Mutations in a minibinder against a PEP-CTERM domain protein

The target was a PEP-CTERM protein-sorting domain-containing protein from Crocosphaera watsonii: MRNYLLGSLLTIGLSFSIFSEVKAATISLDFDRLPNQQGWIRESNRSGTAFSVDGTKLIQNSIGRGSFVKTFRMNNVIDPDKHFTLSFTARYLNQEVVSSTVSTFSFVVYLYDANRRFHLAFGRSAFQNRVDTSVFNDYRLEGSFSTGVASLYINDTFIRDFNTETVRDSRNFIGFGDSTYTANAHAELTNFTFTQKEISAVPEPLTILGTGTAIAFGAGFKRKLAKTKKK

The starting design was an 80-residue minibinder: GLEELVEDIYNFVKDVQNNDDIDEDKDAVIEANFYLKDGDTIPVVVKYDGKKKKFTIKISSPKITALVDEILAEVEEKLS

The predicted pose of the binder on its target:
């Protein structure tokens, strides 16, 4: 009867929909442990601690550490053919310049794929004039590597677009921390999530079309986008 | 100027090479950003190969190839 047939179709449809939602990778941070205790790789130029957690947030305080760099990364998690959403809540409380080179920021959040990166640097004027960064704000970066464009929203207000920056070293990761050799900072981070979805949303009618739609979007669409990209 | 940038990069590389927290049997990648006076970014990457026990350096500048190659050559000379 209706429930059995609907149950079978819903099982296939639910598997397809659940499979699609499960394939949308979600990466988040807990704040009862340091990132390297939850699968992030910690890398630094020097030994020593500049990060702590208090159960609700991660605290970076590298002020007074000299020429110090310490970052956390999650390798091999970005699919350049998918639309990503990176969201986090942060405040930027203080900074110091350590060297004669110009550097006014030492808390960054970045995404790398191949020879391209998106680089959000706190302490730069790129968005600092739009909000008071010394209080917690909600940051959301949405875009894709396939377009090379991502849009920044702060407290749900559109701020600007960012283009990828070309880099010479090909890597794939999400990273954050004190990444600037000539500066240090006190910053705090919470509510960190990264998710990805197929660039082409599956419309409600396409859910009915199931496997045919999935094949068309998966194989052909991806190959056309990849084949036309030269630079 | 350029001499200060080269010295800063050299000291960063030396810091990484002397960092006791690096597991000698595991690969590692340590990156730092360095800034020119114009605000351009010089990303420097030190890679450690845990099997070969060897460090390598790459300057990943997006914009100034000839300057980057000169900086890398000077840093590598200082490390020799």
């Amino acid at each position: 009867m209706r429930n059995y047939l609907l149950g079978s179709l819903l099982t296939i449809g639910l598997s397809f929909s659940i499979f699609s939602e499960v394939k949308a990778a979600t990466i988040s941070l807990d704040f009862d442990r340091l990132p390297n205790q939850q699968g992030w790789i910690r890398e630094s130029n020097r030994s020593g601690t500049a990060f702590s957690v208090d159960g609700t947030k991660l605290i970076q305080n590298s002020i007074g550490r000299g020429s110090f760099v310490k970052t956390f990364r999650m390798n091999n998690v970005i699919d350049p053919d998918k639309h990503f959403t990176l969201s986090f809540t942060a405040r930027y409380l203080n900074q110091e310049v350590v060297s004669s080179t110009v550097s006014t920021f030492s808390f960054v959040v970045y995404l790398y794929d191949a020879n391209r990166r998106f680089h959000l640097a706190f302490g730069r004027s790129a968005f600092q004039n739009r909000v008071d960064t010394s209080v917690f704000n909600d940051y959301r970066l949405e875009g894709s590597f396939s377009t090379g464009v991502a849009s920044l929203y702060i407290n749900d207000t559109f701020i600007r677009d960012f283009n990828t920056e070309t880099v010479r070293d090909s890597r794939n990761f999400i990273g954050f921390g004190d990444s600037t050799y000539t500066a240090n900072a006190h910053a705090e981070l919470t509510n960190f999530t990264f998710t990805q979805k197929e660039i082409s949303a599956v419309p409600e009618p396409l859910t009915i079309l199931g496997t045919g739609t999935a094949i068309a979007f998966g194989a052909g669409f991806k190959r056309k986008l990849a084949k036309t990209k030269k630079k | 100027g350029l001499e200060e940038l080269v010295e800063d990069i050299y000291n960063f590389v030396k810091d990484v090479q002397n960092n006791d927290d690096i597991d000698e049997d595991k690969d590692a990648v340590i990156e730092a950003n360095f800034y020119l006076k114009d605000g351009d970014t010089i990303p420097v990457v030190v890679k450690y190969d845990g099997k070969k026990k060897k460090f390598t350096i790459k300057i990943s500048s997006p914009k100034i190839t000839a300057l980057v190659d000169e900086i890398l050559a000077e840093v590598e000379e200082k490390l020799s």

The site combined a strand surface on the target with its surrounding loops. The binder's first helix lay against target Asn45, Arg46 and Tyr181, its first strand reached target Tyr112, Arg117, Arg171 and Ser179, and its second and third strands faced target Asp169. All structures and binding effects described here were computed, not measured in a laboratory.

1. Val29Glu/Glu31Met/Phe34Leu ranked far worse than the starting design. In the first strand, Val29 had rested on target Arg171, Glu31 had formed salt bridges with target Arg117 and Arg171, and Phe34 had lain against target Tyr181. The variant could not be placed reliably. Losing the charge at 31 was a plausible cause, but any of the mutations could have contributed.

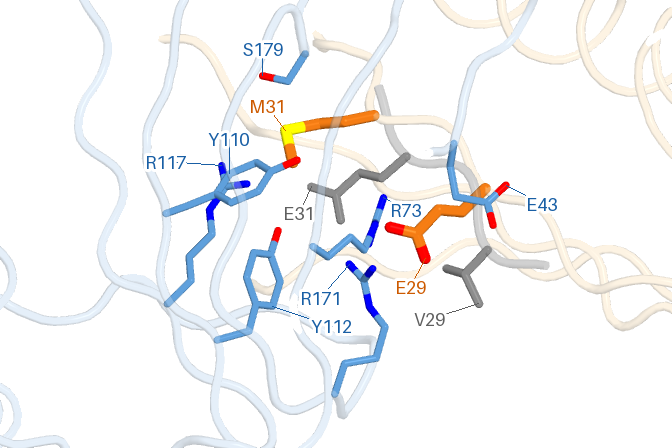
Glu31Met and Val29Glu overlaid on the earlier pose, with old side chains gray, new ones orange, and target residues, including Tyr112, Arg117 and Arg171, blue. The close-ups each come from a single predicted structure, whose polar contacts are dashed; the text counts only contacts that most of the models share.

2. Lys58Ile was predicted to improve binding and became the running best. The third-strand lysine had formed a salt bridge with target Asp169. Isoleucine gave that up but lay against both Asp169 and neighboring Arg168, suggesting that nonpolar contact with this loop was worth more than the charge pair.

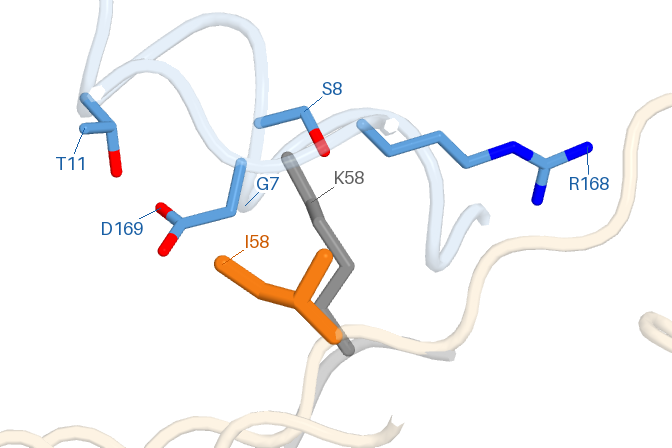
Lys58Ile beside target Arg168 and Asp169, with the old binder overlaid on the new pose.

3. With Ile30Lys/Phe34Leu/Glu76Asp, computed binding went down sharply. Ile30 had contacted target Ser44 and Asn45, and Phe34 target Tyr181, while Glu76 in the second helix had no consistent partner. No dependable complex emerged. The first-strand mutations were the likelier culprits, although Phe34Leu, shared with variant 1, was not tested alone.

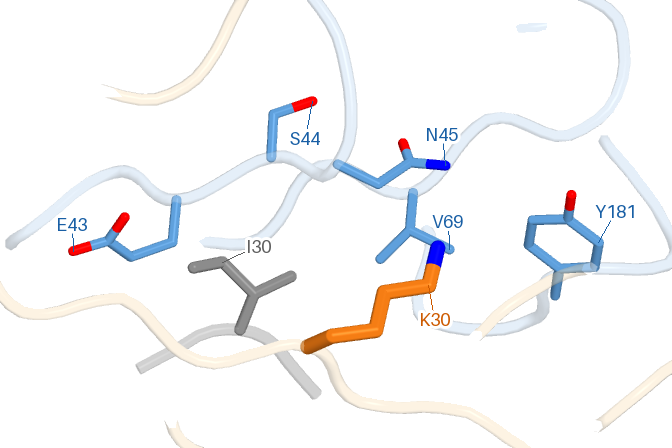
Ile30Lys overlaid on the earlier pose, near target Ser44, Asn45 and Val69.

4. Tyr35Leu ranked about level with the running best and was not kept. The first-strand tyrosine had hydrogen-bonded to target His119 and touched target Ser103, Phe105, Ala121 and Thr180. Leucine retained only Ser103 and Phe105, and the binder shifted. A smaller hydrophobic side chain apparently sufficed.

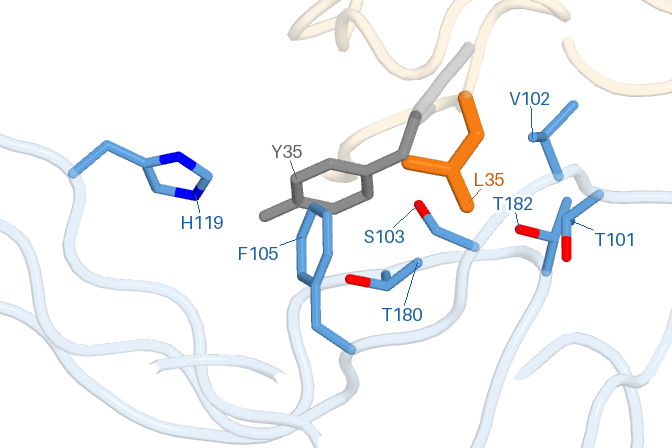
Tyr35Leu with target Ser103, Phe105, His119 and Thr180.

5. The predicted effect of Glu31Arg/Asp69Gly/Glu76Arg was strongly negative. Glu31 had hydrogen-bonded to target Tyr112 and paired with target Arg117 and Arg171, which would probably repel an arginine. Asp69 had only grazed target Arg168 and Glu76 had no steady contact, though glycine could have loosened their helix. The variant's placement was too uncertain to check these ideas.

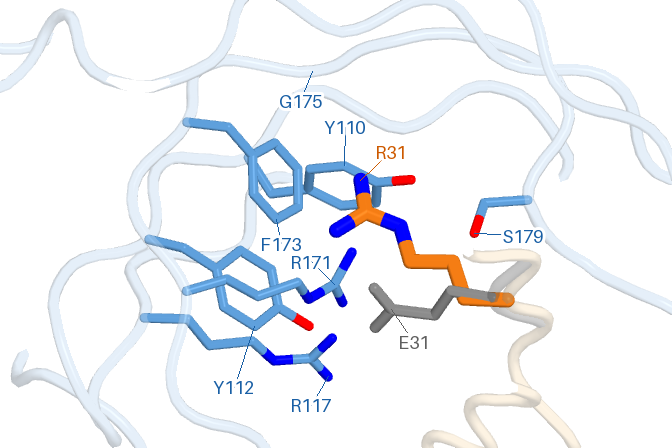
Glu31Arg overlaid on the earlier pose, among target Tyr112, Arg117 and Arg171.

6. Ala32Met ranked far worse. The first-strand alanine had made only light contact with target Val69, Ser179 and Tyr181, and with methionine no reliable binding mode was found. The methyl group probably occupied a space too tight for a long side chain.

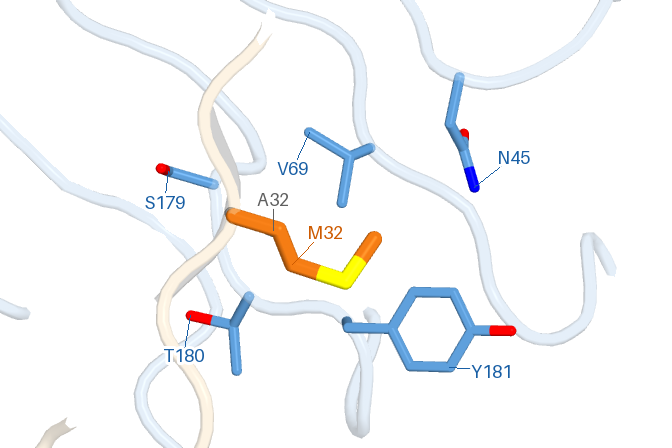
Ala32Met overlaid on the earlier pose, facing target Val69, Ser179 and Tyr181.

7. Thr65Pro was computed to be favorable and joined Lys58Ile in the running best. Both threonine and proline only brushed target Arg168, but binder Val68 now settled against that arginine. Proline may have steadied the beginning of the second helix, making the benefit indirect.

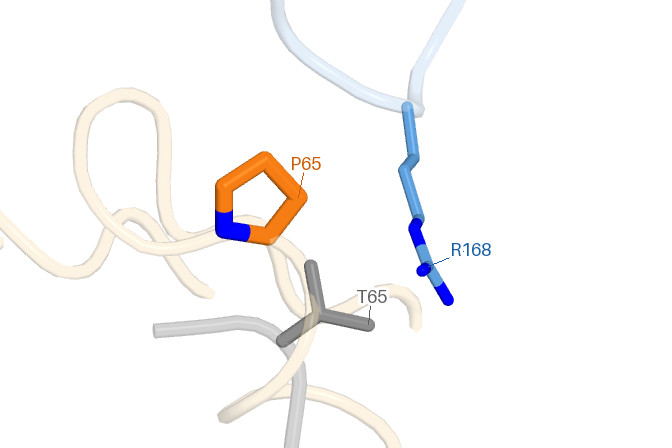
Thr65Pro near target Arg168.

8. Ala32Ile was predicted to impair binding severely. Isoleucine made fuller contact with target Val69 and Tyr181 than alanine had, but binder Asn33 lost its main-chain hydrogen bond to target Tyr181. Taken with the methionine result, this suggested that bulk here disturbed the close fit between the first strand and the target loop.

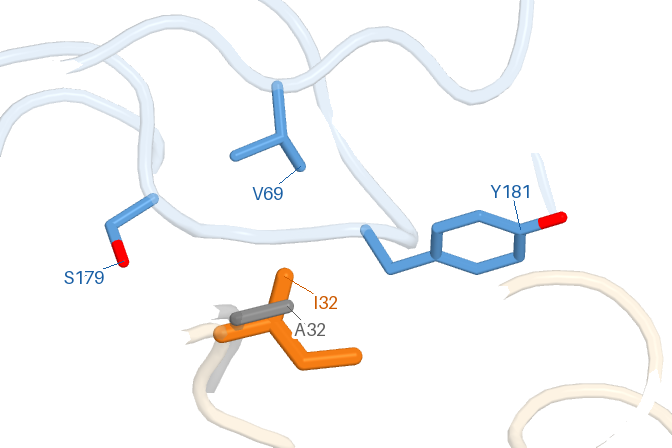
Ala32Ile with target Val69, Ser179 and Tyr181.

9. Computed binding went far down with Tyr35Phe/Lys47Ile/Ile58Lys. Phe35 stayed against target Phe105 but lacked the hydrogen bond to target His119. Ile47, in the second strand, lost the salt bridge to target Asp169, and the restored Lys58 touched that aspartate without pairing with it or reaching target Arg168. A poorer hold on this loop seemed the likeliest explanation, consistent with variant 2.

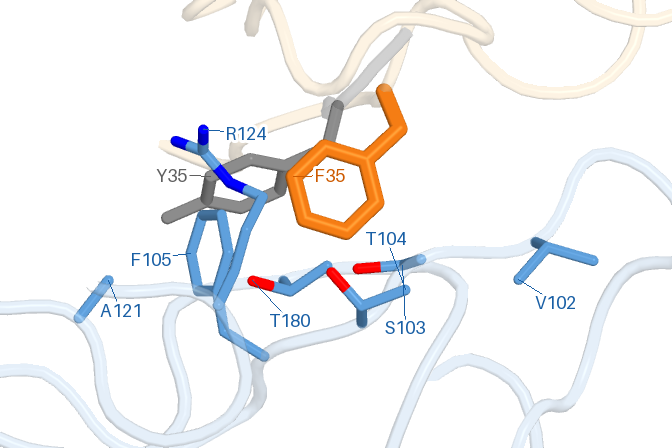
Tyr35Phe with target Val102, Ser103, Thr104 and Phe105.

10. Asp21Ser left the ranking essentially unchanged and was not carried forward. The loop aspartate had hydrogen-bonded to target Ser47, whereas serine scarcely reached it. The binder shifted, and its Asp69 lost a salt bridge to target Arg168. Neither interaction appeared essential.

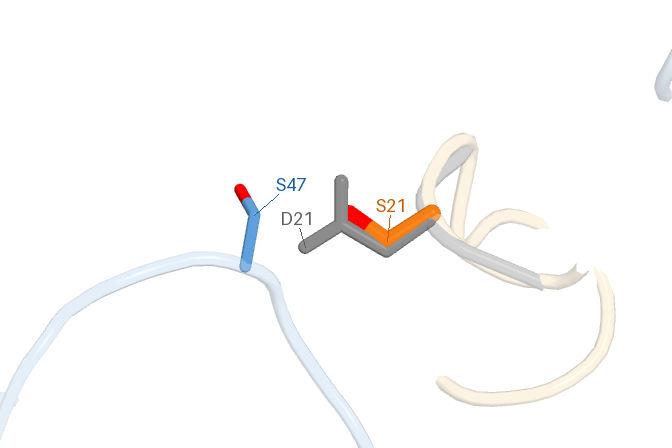
Asp21Ser beside target Ser47, with the old binder overlaid on the new pose.

11. Pro43Val/Pro62Ile/Val68Ala ranked better and became the running best. Val43 in the second strand eased away from target Arg117, Ile62 kept the loop's contact with target Glu165, and Ala68 largely withdrew from target Arg168. Elsewhere, binder Asn11 gained contact with target Tyr181 and binder Phe12 with target Val69, while some other contacts lapsed. These exchanges did not clearly explain the gain. Removing the prolines may have relaxed the backbone, but no single mutation could be credited.

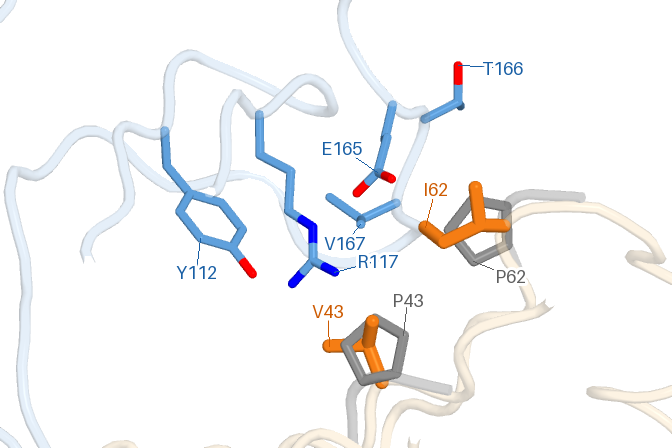
Pro62Ile and Pro43Val with target Tyr112, Arg117, Glu165 and Val167.

12. Tyr35Phe alone was computed to be neutral, so tyrosine stayed. Phenylalanine preserved the main-chain hydrogen bond to target Ser103 and the contacts with target Phe105, His119 and Ala121, trading target Thr180 for Val108. The hydroxyl seemed dispensable, which pointed further toward the other mutations in variant 9.

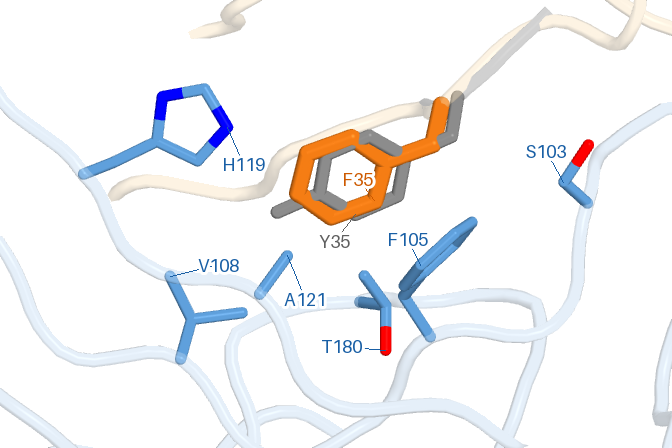
Tyr35Phe among target Phe105, Val108, His119 and Ala121.

13. Asp8Glu made no appreciable difference to computed binding and was not adopted. From the first helix, either acid hydrogen-bonded to target Ser99 and touched target Thr182, so the extra methylene was apparently accommodated without benefit.

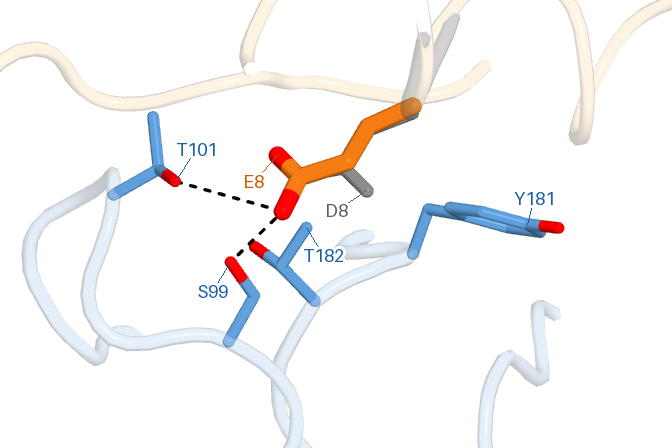
Asp8Glu with target Ser99 and Thr182.

14. Phe12Met ranked about the same, leaving the running best in place. The first-helix phenylalanine had spanned target Asn45, Val69 and Tyr181. Methionine kept only Tyr181 and added a backbone hydrogen bond with it, which may have offset the narrower contact.

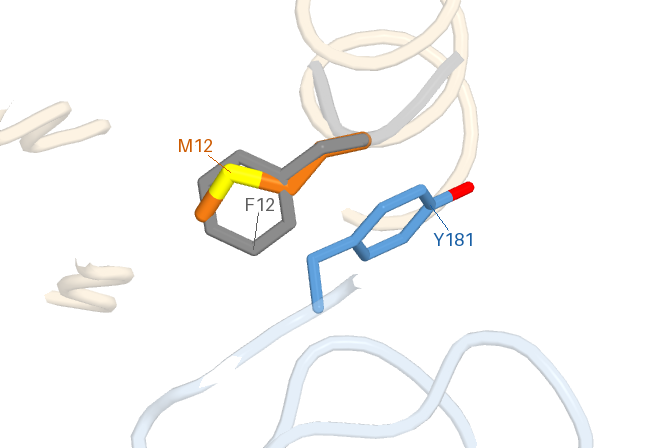
Phe12Met beside target Tyr181, with the old binder overlaid on the new pose.

15. The predicted effect of Lys37Ile was negligible, and lysine was retained. This loop residue had hydrogen-bonded to the backbone of target Ser100 and lain along target Thr101 and Val102. Isoleucine only skimmed that stretch, implying that those contacts contributed little.

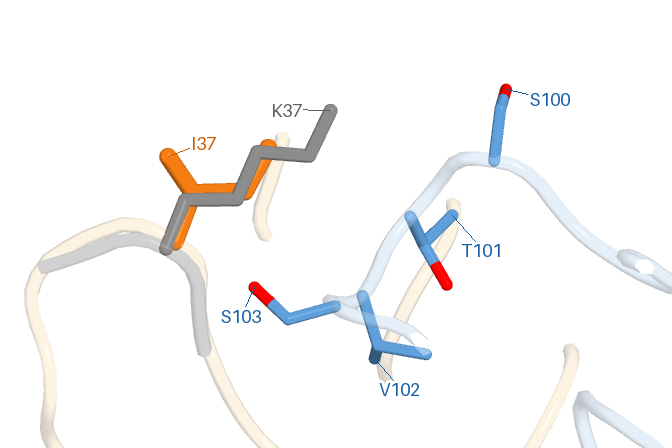
Lys37Ile near target Ser100, Thr101, Val102 and Ser103.

16. Computed binding held steady with Asp8Val, which was not kept. Valine lost the hydrogen bond to target Ser99 and made only glancing contact with it and target Tyr181. Together with the glutamate variant, this suggested a permissive position that needed no charge.

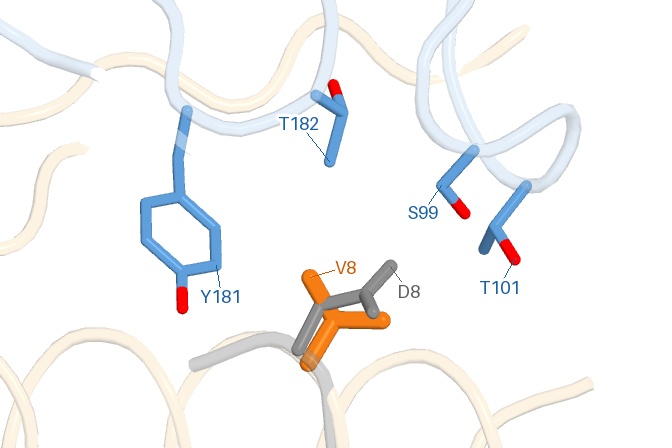
Asp8Val with target Ser99, Tyr181 and Thr182.

17. Phe12Val/Ala32Gln/Ile59Tyr was computed to be unfavorable. Val12 kept target Tyr181 but lost target Asn45 and Val69, Gln32 just reached target Val69 and Ser179, and third-strand Tyr59 preserved the backbone hydrogen bond to target Arg168. Since Met12 had shed the same contacts without penalty, enlarging position 32 was a reasonable suspect, though it was not isolated here.

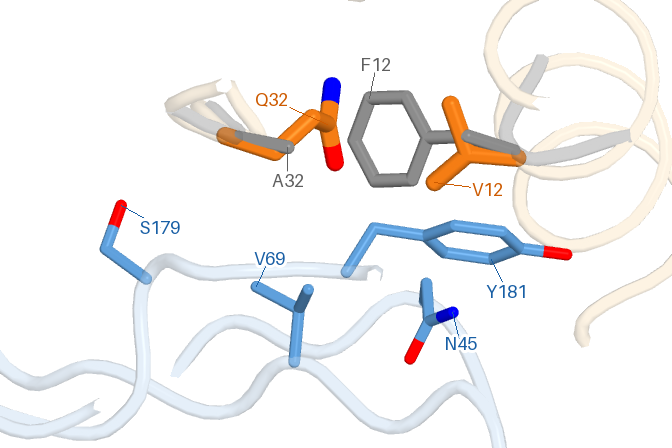
Phe12Val and Ala32Gln with target Asn45, Val69, Ser179 and Tyr181.

The best design overall was variant 11, which carried Pro43Val/Lys58Ile/Pro62Ile/Thr65Pro/Val68Ala, had a confidently predicted interface and ranked far better than the start: GLEELVEDIYNFVKDVQNNDDIDEDKDAVIEANFYLKDGDTIVVVVKYDGKKKKFTIIISSIKIPALADEILAEVEEKLS

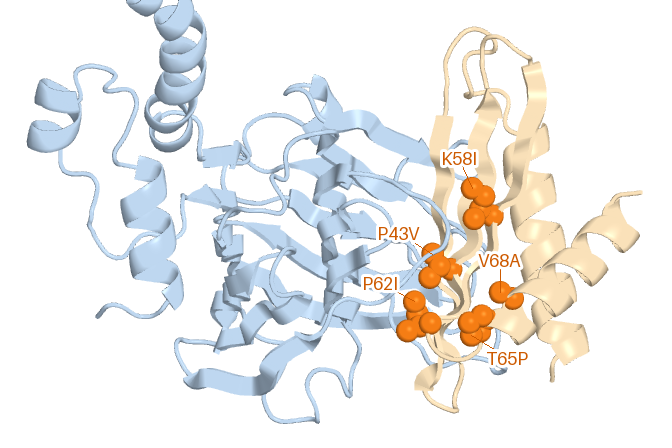
The final complex, with the target pale blue, the binder pale orange, and side chains that differ from the start as orange spheres.

Against this target, the predictions favored a closely fitted first strand. That meant an acid at binder position 31 facing target Tyr112, Arg117 and Arg171, a small residue at 32, and Asn33 hydrogen-bonded to target Ser179. The better designs also kept hydrophobic Val29 and Ile30, and Phe34 against target Tyr181, although these, like Glu31, were changed only in combination. At the target's Arg168 and Asp169 loop, the predictions favored isoleucine over lysine at 58, proline at 65, and probably a retained Lys47. Val43, Ile62 and Ala68 were favorable as a set.

Binder positions 12 and 35 accepted other sizeable hydrophobic side chains, and 8, 21 and 37 tolerated the loss of their hydrogen bonds. The clearest thing to avoid was added bulk at 32, followed by combinations that removed or reversed the charge at 31 or took the ring from 34.